# Minibinder mutations against a CARDB domain-containing protein

The target is a CARDB domain-containing protein from Eubacteriales.

Target sequence: MFYVTTGILDNTAVGDGRPTFTLNIRITNNGLVNDTVQIIGFYINGDTKVQYVSEIITLVPEGALNRSYYANLDAFEFQFMTIHNSMEISVWGKSANNNLNPAHRVLPSELNRIPL

Starting binder sequence: GEIIMKKEVTVKGYTFEMEETDDSITFKVTDENGEELKLLEYPKGKEATTGSAGFSAEDPKGAKTMEFILNNEEARAFYQEFLNLVNDIALANQ

A model of the two together, with the target as the first chain:
Amino acid sequence: MFYVTTGILDNTAVGDGRPTFTLNIRITNNGLVNDTVQIIGFYINGDTKVQYVSEIITLVPEGALNRSYYANLDAFEFQFMTIHNSMEISVWGKSANNNLNPAHRVLPSELNRIPL
Amino acid sequence: GEIIMKKEVTVKGYTFEMEETDDSITFKVTDENGEELKLLEYPKGKEATTGSAGFSAEDPKGAKTMEFILNNEEARAFYQEFLNLVNDIALANQ
């Protein structure tokens, strides 16, 4: 089991809106066997994380997926749990106008491991 | 499949329904006119490969539904109960 996180990402409103409206999760299985990922999404309510996303997806070798989640929130965190260590995961913020927001880009090497 | 649990709540005209069977857990949102706005389904069993307990922002009805849930405490609590069931299944399948 492998468990990684973006950590808490700040998305506090600037002017009339928050910078990121949508969070795109891109995952590919670079391994030789089927692998399963659980996507776990949280938003911050006061000083507490509150889960609002749970999804489980199995990918064949070289399979890829794209998932889009509501992210018009002041702060959020996404965690990923996989059975094998062969999933490459990246996170991309998008504005309400569907423009990429590089402030909320998390590359695979930036995901921190959570001890199980 | 056999129905294990079924609950509903109505919040400001929107009906939220949660159902657990031996095959899946579902979460349905219906507007005041009886029109289905969203249906989430989380299949049970180790061979189940896809499930969803989150609303896509690419679906305008889904995004509005999530905003409604987050802004209405009773709907939010009901949605959280659904997520708790989903998480229990996810842990059992590990």
């Amino acid at each position: 089991m492998f468990y990684v996180t973006t950590g808490i990402l700040d998305n506090t409103a600037v002017g009339d809106g928050r910078p990121t409206f949508t969070l795109n999760i891109r995952i590919t299985n670079n391994g030789l066997v089927n692998d399963t990922v659980q996507i776990i999404g949280f938003y911050i309510n006061g000083d507490t994380k509150v889960q609002y996303v749970s999804e489980i997806i199995t990918l064949v070798p070289e399979g890829a997926l794209n998932r889009s989640y509501y992210a018009n929130l002041d702060a959020f965190e996404f965690q990923f749990m996989t059975i094998h260590n062969s999933m490459e995961i990246s996170v991309w913020g998008k504005s309400a106008n569907n423009n990429l927001n590089p402030a909320h880009r998390v590359l695979p090497s930036e995901l921190n491991r959570i001890p199980l | 499949g056999e129905i294990i649990m079924k609950k509903e709540v109505t919040v400001k005209g929107y009906t939220f329904e949660m159902e657990e069977t031996d095959d899946s857990i579902t979460f349905k949102v219906t507007d005041e006119n009886g029109e289905e706005l969203k249906l989430l389904e989380y299949p049970k069993g180790k061979e189940a490969t896809t499930g969803s307990a989150g609303f896509s922002a690419e679906d305008p009805k889904g995004a509005k539904t999530m905003e409604f849930i987050l802004n209405n405490e009773e709907a939010r609590a009901f949605y959280q109960e659904f997520l708790n069931l989903v998480n229990d299944i996810a842990l059992a399948n590990q």

All structures here, and all effects of mutations on binding, are computed rather than measured.

## Helix 2 and the paired strand

The first design makes Ala90→Val in helix 2 of the starting binder, where alanine rests against target Ile56. Its predicted binding outperforms the start, and it becomes the template, the best design so far and the base for further mutations. Val90 lies against target Gln38, perhaps filling space that alanine leaves open. Elsewhere, the binder gains hydrogen bonds to target Glu55 and Ser68 and loses those to Tyr70, so the benefit may not be purely local.

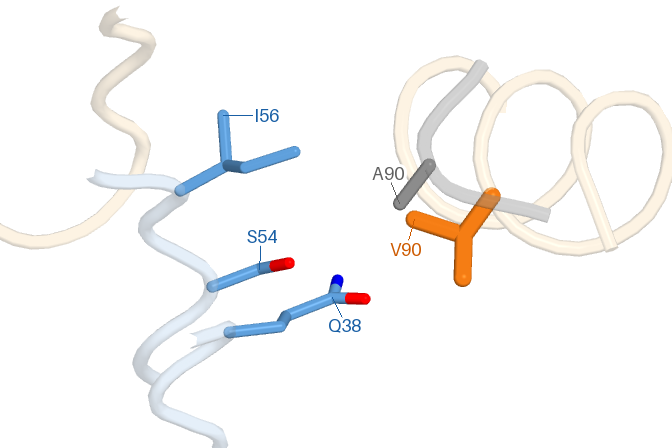
Ala90→Val, with the old side chain in gray, the new one in orange, and target Gln38, Ser54 and Ile56 in blue. Only one of the repeated predictions is pictured each time, with dashes for its possible hydrogen bonds; the text follows the consensus of the predictions, so the two can differ.

Ser52→Lys, in binder strand 5, replaces a serine that hydrogen-bonds to target Glu55. The variant is predicted to bind less avidly than the template. Lysine touches Glu55 without forming a salt bridge and sits near target Arg67, so it probably incurs repulsion with little in return.

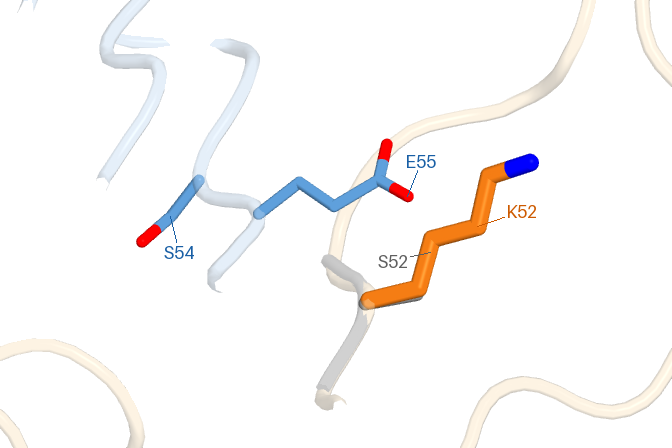
Ser52→Lys beside target Ser54 and Glu55.

Ala48→Gly and Phe55→Met together alter binder loop residues that only graze the target, at Thr58 and at Ser68 and Tyr69 respectively. According to the structural model, the pair decreases binding. Gly48 has no lasting contact and Met55 stays as peripheral as phenylalanine, which does little to explain the loss.

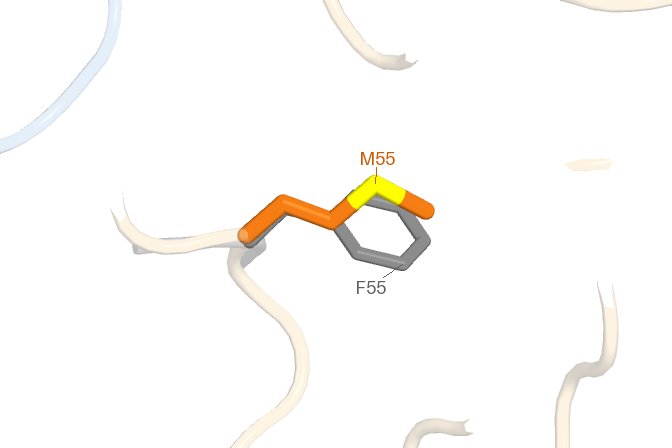
Phe55→Met, with no target residue near enough to draw.

The next design combines Ser52→Arg with Gly54→Ala. The serine bonds to target Glu55, while the glycine skims target Tyr52, Val53, Glu55 and Tyr69. In predicted binding this design surpasses the template, and both mutations are carried forward. Arg52 forms a salt bridge with Glu55, although it lies near target Arg67, and the Ala54 methyl settles on Val53 and Tyr69. Charge pairing and nonpolar packing could both help, and this design cannot separate them.

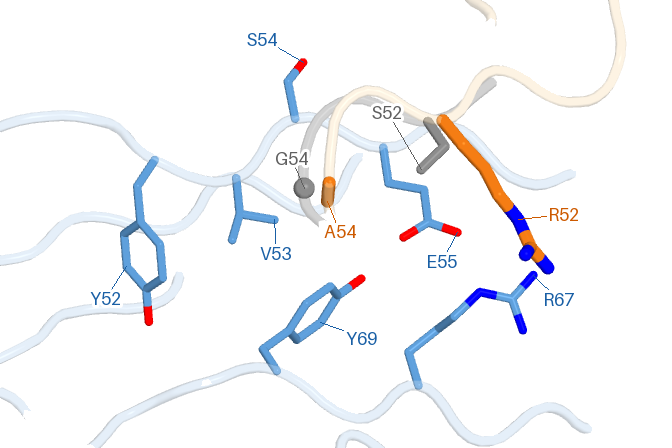
Ser52→Arg and Gly54→Ala with target Tyr52, Val53, Ser54, Glu55, Arg67 and Tyr69.

## The target's tyrosines and the surrounding surface

Ala57→Leu comes with Leu70→Phe. Binder Ala57 fits against target Thr22, Ser68 and Tyr69 and shares a backbone hydrogen bond with Ser68, while binder Leu70 lies on target Tyr43 and Tyr70. The variant is expected to bind far less avidly than the template. It cannot be placed reliably on the target, so its contacts are unknown. Crowding by either larger side chain is a plausible cause.

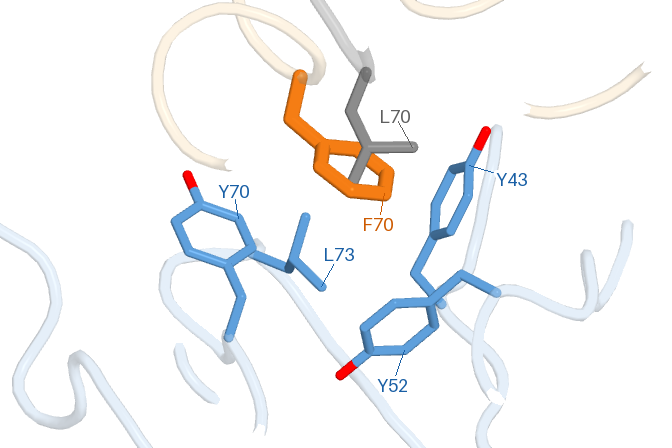
Leu70→Phe with target Tyr43, Tyr52, Tyr70 and Leu73.

Lys38→Ala shortens a residue in binder strand 4 that has no stable contact with the target. The model indicates that this increases binding, and the design becomes the template. Ala38 makes no steady contact either, but binder Glu67 regains its hydrogen bond to target Tyr70. The effect appears indirect, and the contacts do not reveal how it arises.

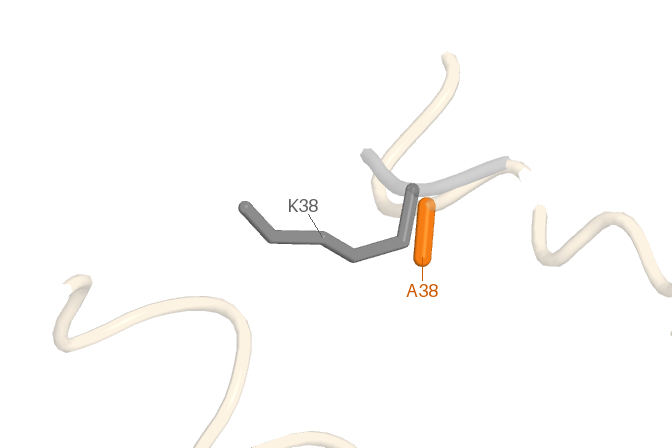
Lys38→Ala, with no target residue within drawing range.

Ala54→Gly removes the binder methyl that sits on target Val53 and Tyr69. The variant's computed binding underperforms the template. Glycine merely brushes target Tyr52, and a new contact between binder Leu70 and target Leu73 does not compensate. Because Arg52 stays in place, this reversal isolates a contribution from Ala54, probably through packing and a less flexible loop.

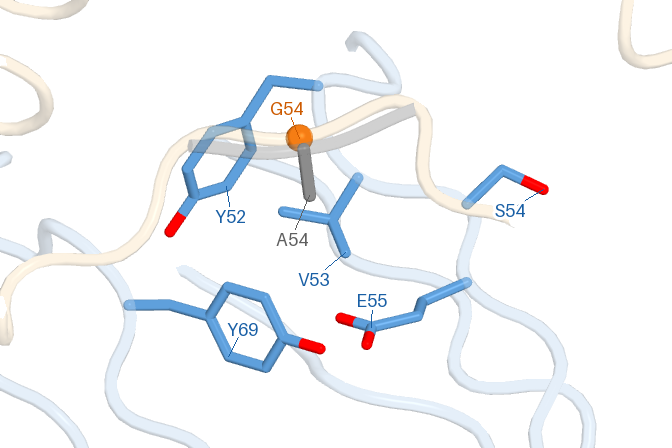
Ala54→Gly with target Tyr52, Val53, Ser54, Glu55 and Tyr69.

Glu67→Thr, in binder helix 1, replaces a glutamate that both leans on target Tyr70 and hydrogen-bonds to it. This design is expected to bind much less avidly than the template, and no dependable bound arrangement emerges. Threonine may be too short to reach the tyrosine in the same way, and its branch next to the backbone suits a helix poorly.

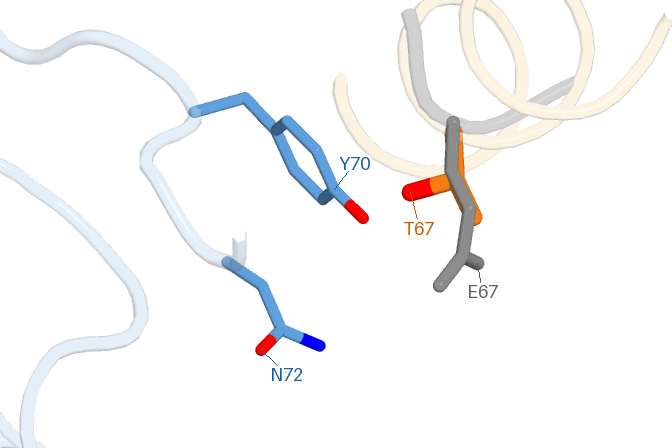
Glu67→Thr, laid onto the earlier design's pose, with target Tyr70 and Asn72.

Tyr79→Phe takes the hydroxyl from a binder helix 2 residue that lies against target Tyr52 and hydrogen-bonds to its backbone. In the model, binding is essentially unaffected, and the template keeps its tyrosine. Phe79 retains the ring contact without the bond, suggesting that the hydroxyl adds little.

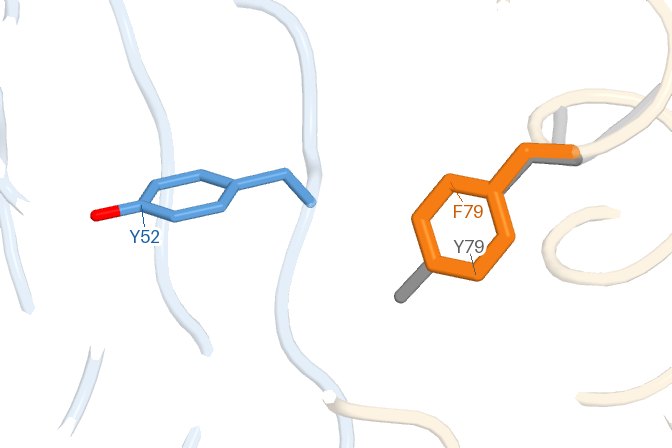
Tyr79→Phe against target Tyr52.

Arg52→Gly strips away the binder side chain that forms a salt bridge with target Glu55, close to target Arg67. Predicted binding falls short of the template's. Gly52 hardly reaches target Ser54 and Glu55, and binder Ala53 loses its packing against Ser54. Losing the charge pair probably matters, and glycine may also loosen the strand.

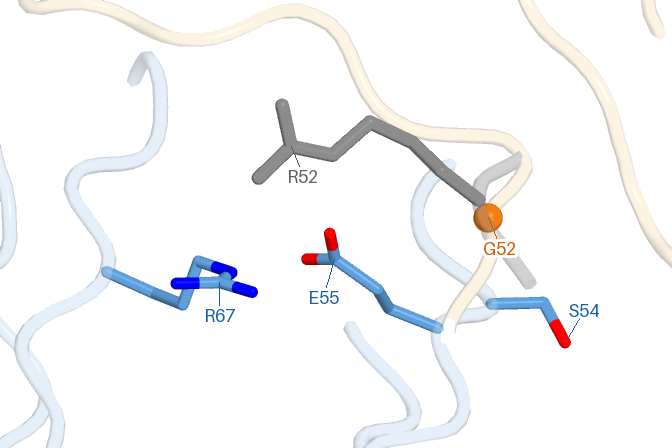
Arg52→Gly with target Ser54, Glu55 and Arg67.

Ala57→Val enlarges the binder loop residue that sits among target Thr22, Ser68 and Tyr69. The variant is predicted to bind less tightly than the template. Valine touches target Ser68, Tyr69 and Tyr70, but gives up Thr22 and the backbone hydrogen bond to Ser68. Its branched side chain seems too bulky to let the loop seat as before.

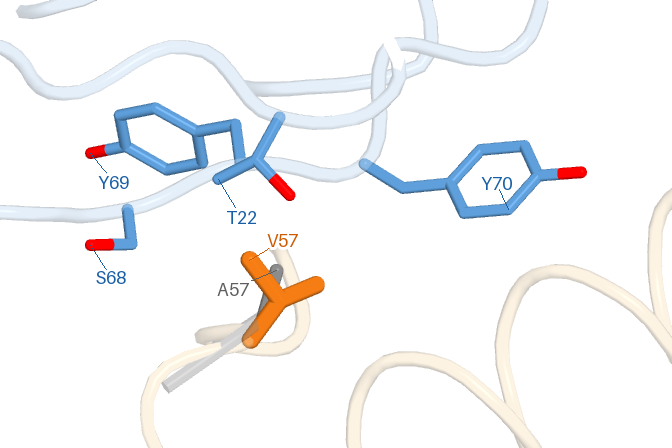
Ala57→Val with target Thr22, Ser68, Tyr69 and Tyr70.

Met66→Leu and Leu70→Pro both fall in binder helix 1, where methionine contacts target Tyr52 and Tyr70 and leucine contacts target Tyr43 and Tyr70. According to the structural model, the pair sharply decreases binding, and no trustworthy complex results. Proline lacks the backbone NH that a helix needs and may distort this one, though a cost from Leu66 cannot be excluded.

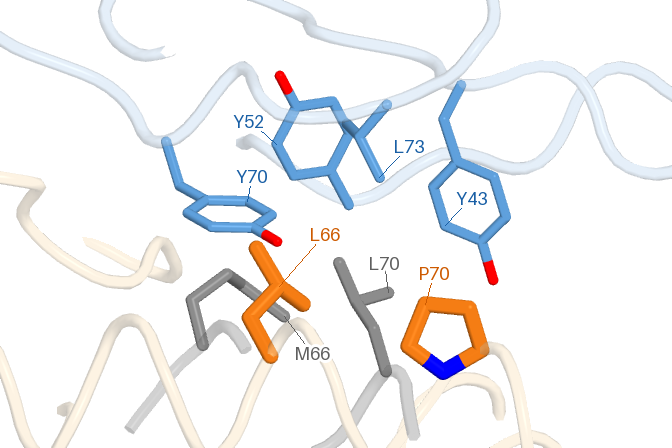
Met66→Leu and Leu70→Pro with target Tyr43, Tyr52, Tyr70 and Leu73.

## The helices, the loop and the strand edge

Leu83→Val shortens a binder helix 2 residue that rests on target Tyr52. The variant's predicted binding parallels the template, which stays unchanged. Val83 meets target Gln51 instead, while binder Asn87 loses its hydrogen bond to Gln51 and binder Ala53 its packing on target Ser54. This area seems to accept some rearrangement.

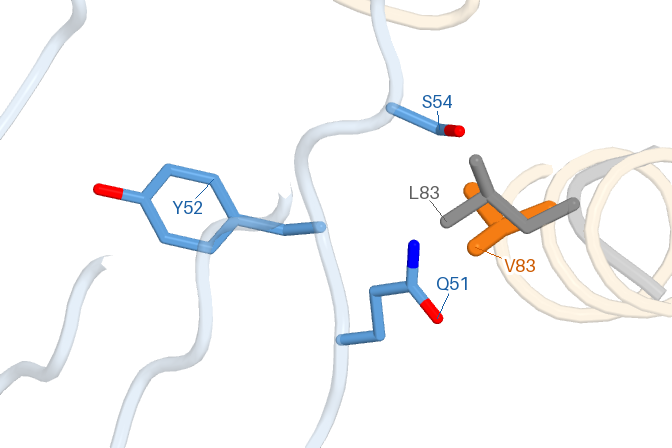
Leu83→Val with target Gln51, Tyr52 and Ser54.

Tyr42→Lys, in binder strand 4, replaces a tyrosine that covers target Ile56 and hydrogen-bonds to target Gln38. The design is expected to bind less avidly than the template. Lysine makes only glancing contact with Ile56, and binder Val90 also loses touch with Gln38. A flexible, charged chain is probably a poorer cover for isoleucine than a broad ring.

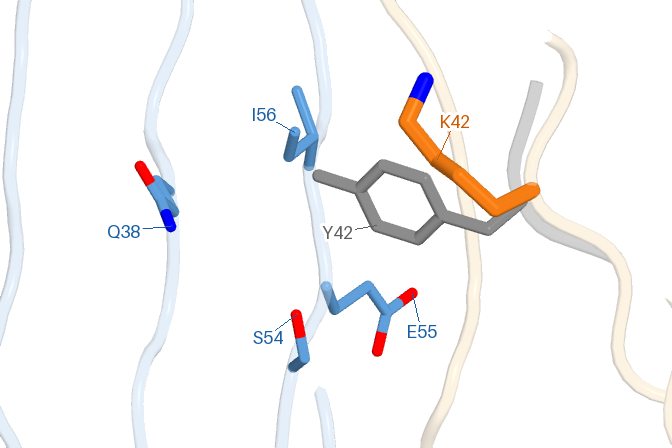
Tyr42→Lys with target Gln38, Ser54, Glu55 and Ile56.

Lys61→Glu reverses a charge in binder helix 1 at a position with no persistent target contact. Modelled binding is about the same, and the mutation is not retained. Glutamate finds no partner on the target either, which probably explains the indifference to charge.

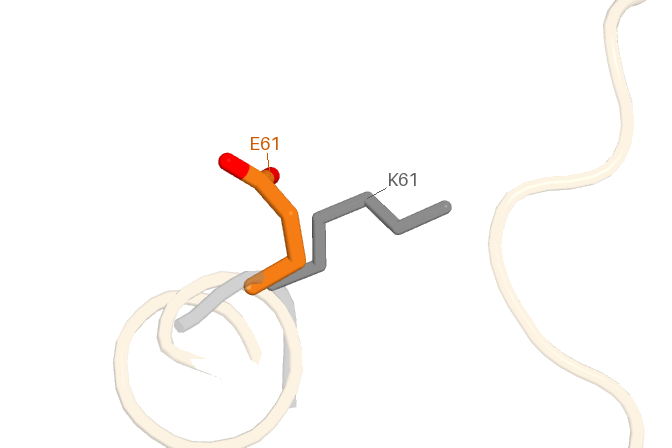
Lys61→Glu, with no target residue close enough to show.

Ala57→Ser adds a hydroxyl to the binder residue that touches target Thr22, Ser68 and Tyr69 and bonds to the Ser68 backbone. Computed binding roughly matches the template, so alanine stays. Serine instead hydrogen-bonds to target Thr22 and the Phe21 backbone, and lies against target Phe21 and Tyr70. Binder Phe55 gains a backbone bond to target Tyr70, while binder Glu58 loses its bond to target Asn66. A small polar residue apparently lets the loop trade one set of contacts for a comparable one.

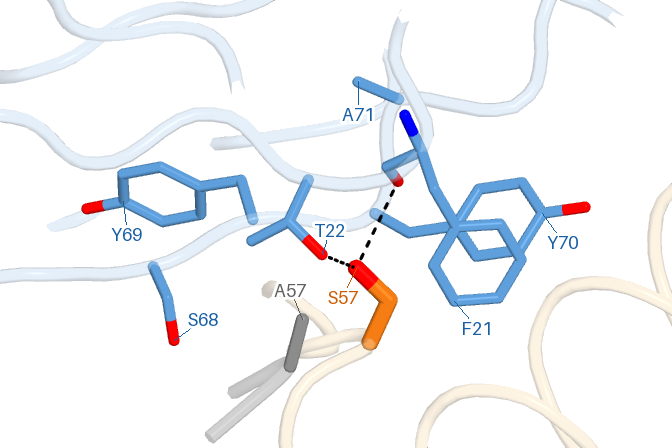
Ala57→Ser with target Phe21, Thr22, Ser68, Tyr69, Tyr70 and Ala71.

Tyr79→His puts a smaller ring where the binder tyrosine contacts the side chain and backbone of target Tyr52. The variant is predicted to bind about as well as the template and is not adopted. Like phenylalanine, histidine stays against Tyr52 without the backbone hydrogen bond, again suggesting that a ring is enough.

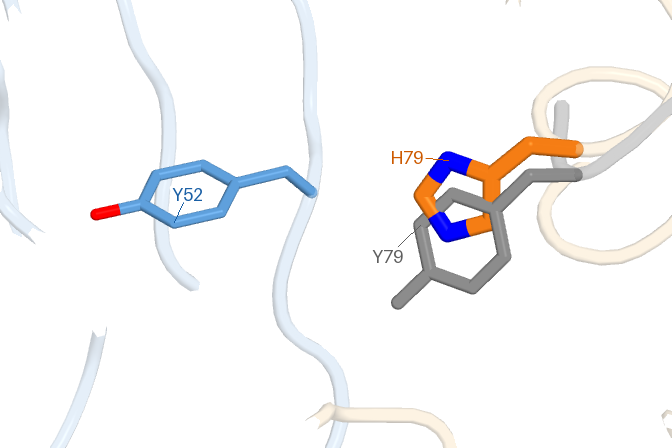
Tyr79→His against target Tyr52.

Gly51→Ser adds a side chain where binder strand 5 pairs with the backbone of target Ile56. According to the structural model, it greatly decreases binding. Serine keeps that pairing and even adds a hydrogen bond to the Ile56 backbone. However, binder Arg52 loses its salt bridge to target Glu55, and binder Tyr42 its bond to target Gln38. Making room for the side chain may pull these neighbours away from their partners.

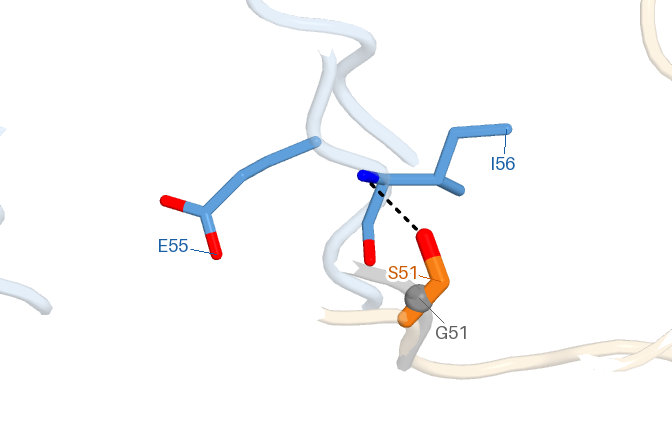
Gly51→Ser beside target Glu55 and Ile56.

Glu67→Val places a nonpolar residue where the binder glutamate touches and hydrogen-bonds to target Tyr70. Predicted binding falls far below the template's. Valine still touches the tyrosine but cannot bond to it, the binder shifts on the target, and binder Met66 leaves target Tyr52. The lost bond may not be the whole cause, since the Ala90→Val design also lacks it. Valine branches next to the backbone as threonine does, so both may unsettle helix 1.

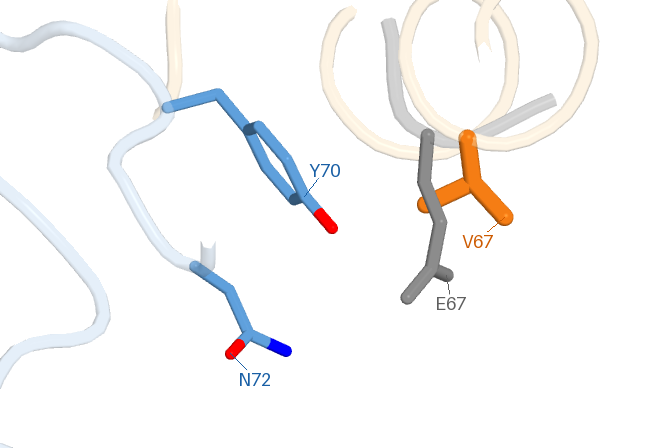
Glu67→Val with target Tyr70 and Asn72.

## The whole interface

The best design carries Lys38→Ala, Ser52→Arg, Gly54→Ala and Ala90→Val. It is predicted to bind far better than the start, with a confidently modelled interface.

Final binder sequence: GEIIMKKEVTVKGYTFEMEETDDSITFKVTDENGEELALLEYPKGKEATTGRAAFSAEDPKGAKTMEFILNNEEARAFYQEFLNLVNDIVLANQ

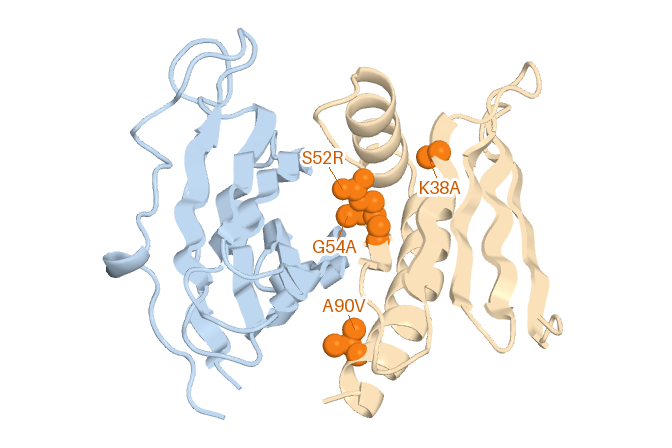
The final complex, with the target in pale blue, the binder in pale orange and the side chains that differ from the start as orange spheres.

The predictions favor a binder that pairs its backbone with target Thr58, Ile56 and Ser54, here through Thr49, Gly51 and Ala53. Along this stretch they prefer glycine at binder position 51, an arginine at 52 that reaches target Glu55, and alanine at 54 against target Val53 and Tyr69. Beside it, binder Tyr42 covers target Ile56 and joins Val90 at target Gln38. Binder position 57 does best small, as alanine or serine.

Over target Tyr43, Tyr52 and Tyr70, the predictions favor an intact helix 1 with nonpolar Met66 and Leu70 and a hydrogen-bonding Glu67. Helix 2 is more permissive, accepting tyrosine, phenylalanine or histidine at 79 and leucine or valine at 83. Away from the contacts, alanine is preferred to lysine at binder position 38.

The binder changes they disfavor most are serine at 51, threonine or valine at 67, and the pairs Leu57 with Phe70 and Leu66 with Pro70. They also count against lysine at 42 or 52, glycine at 52 or 54, valine at 57, and Gly48 combined with Met55.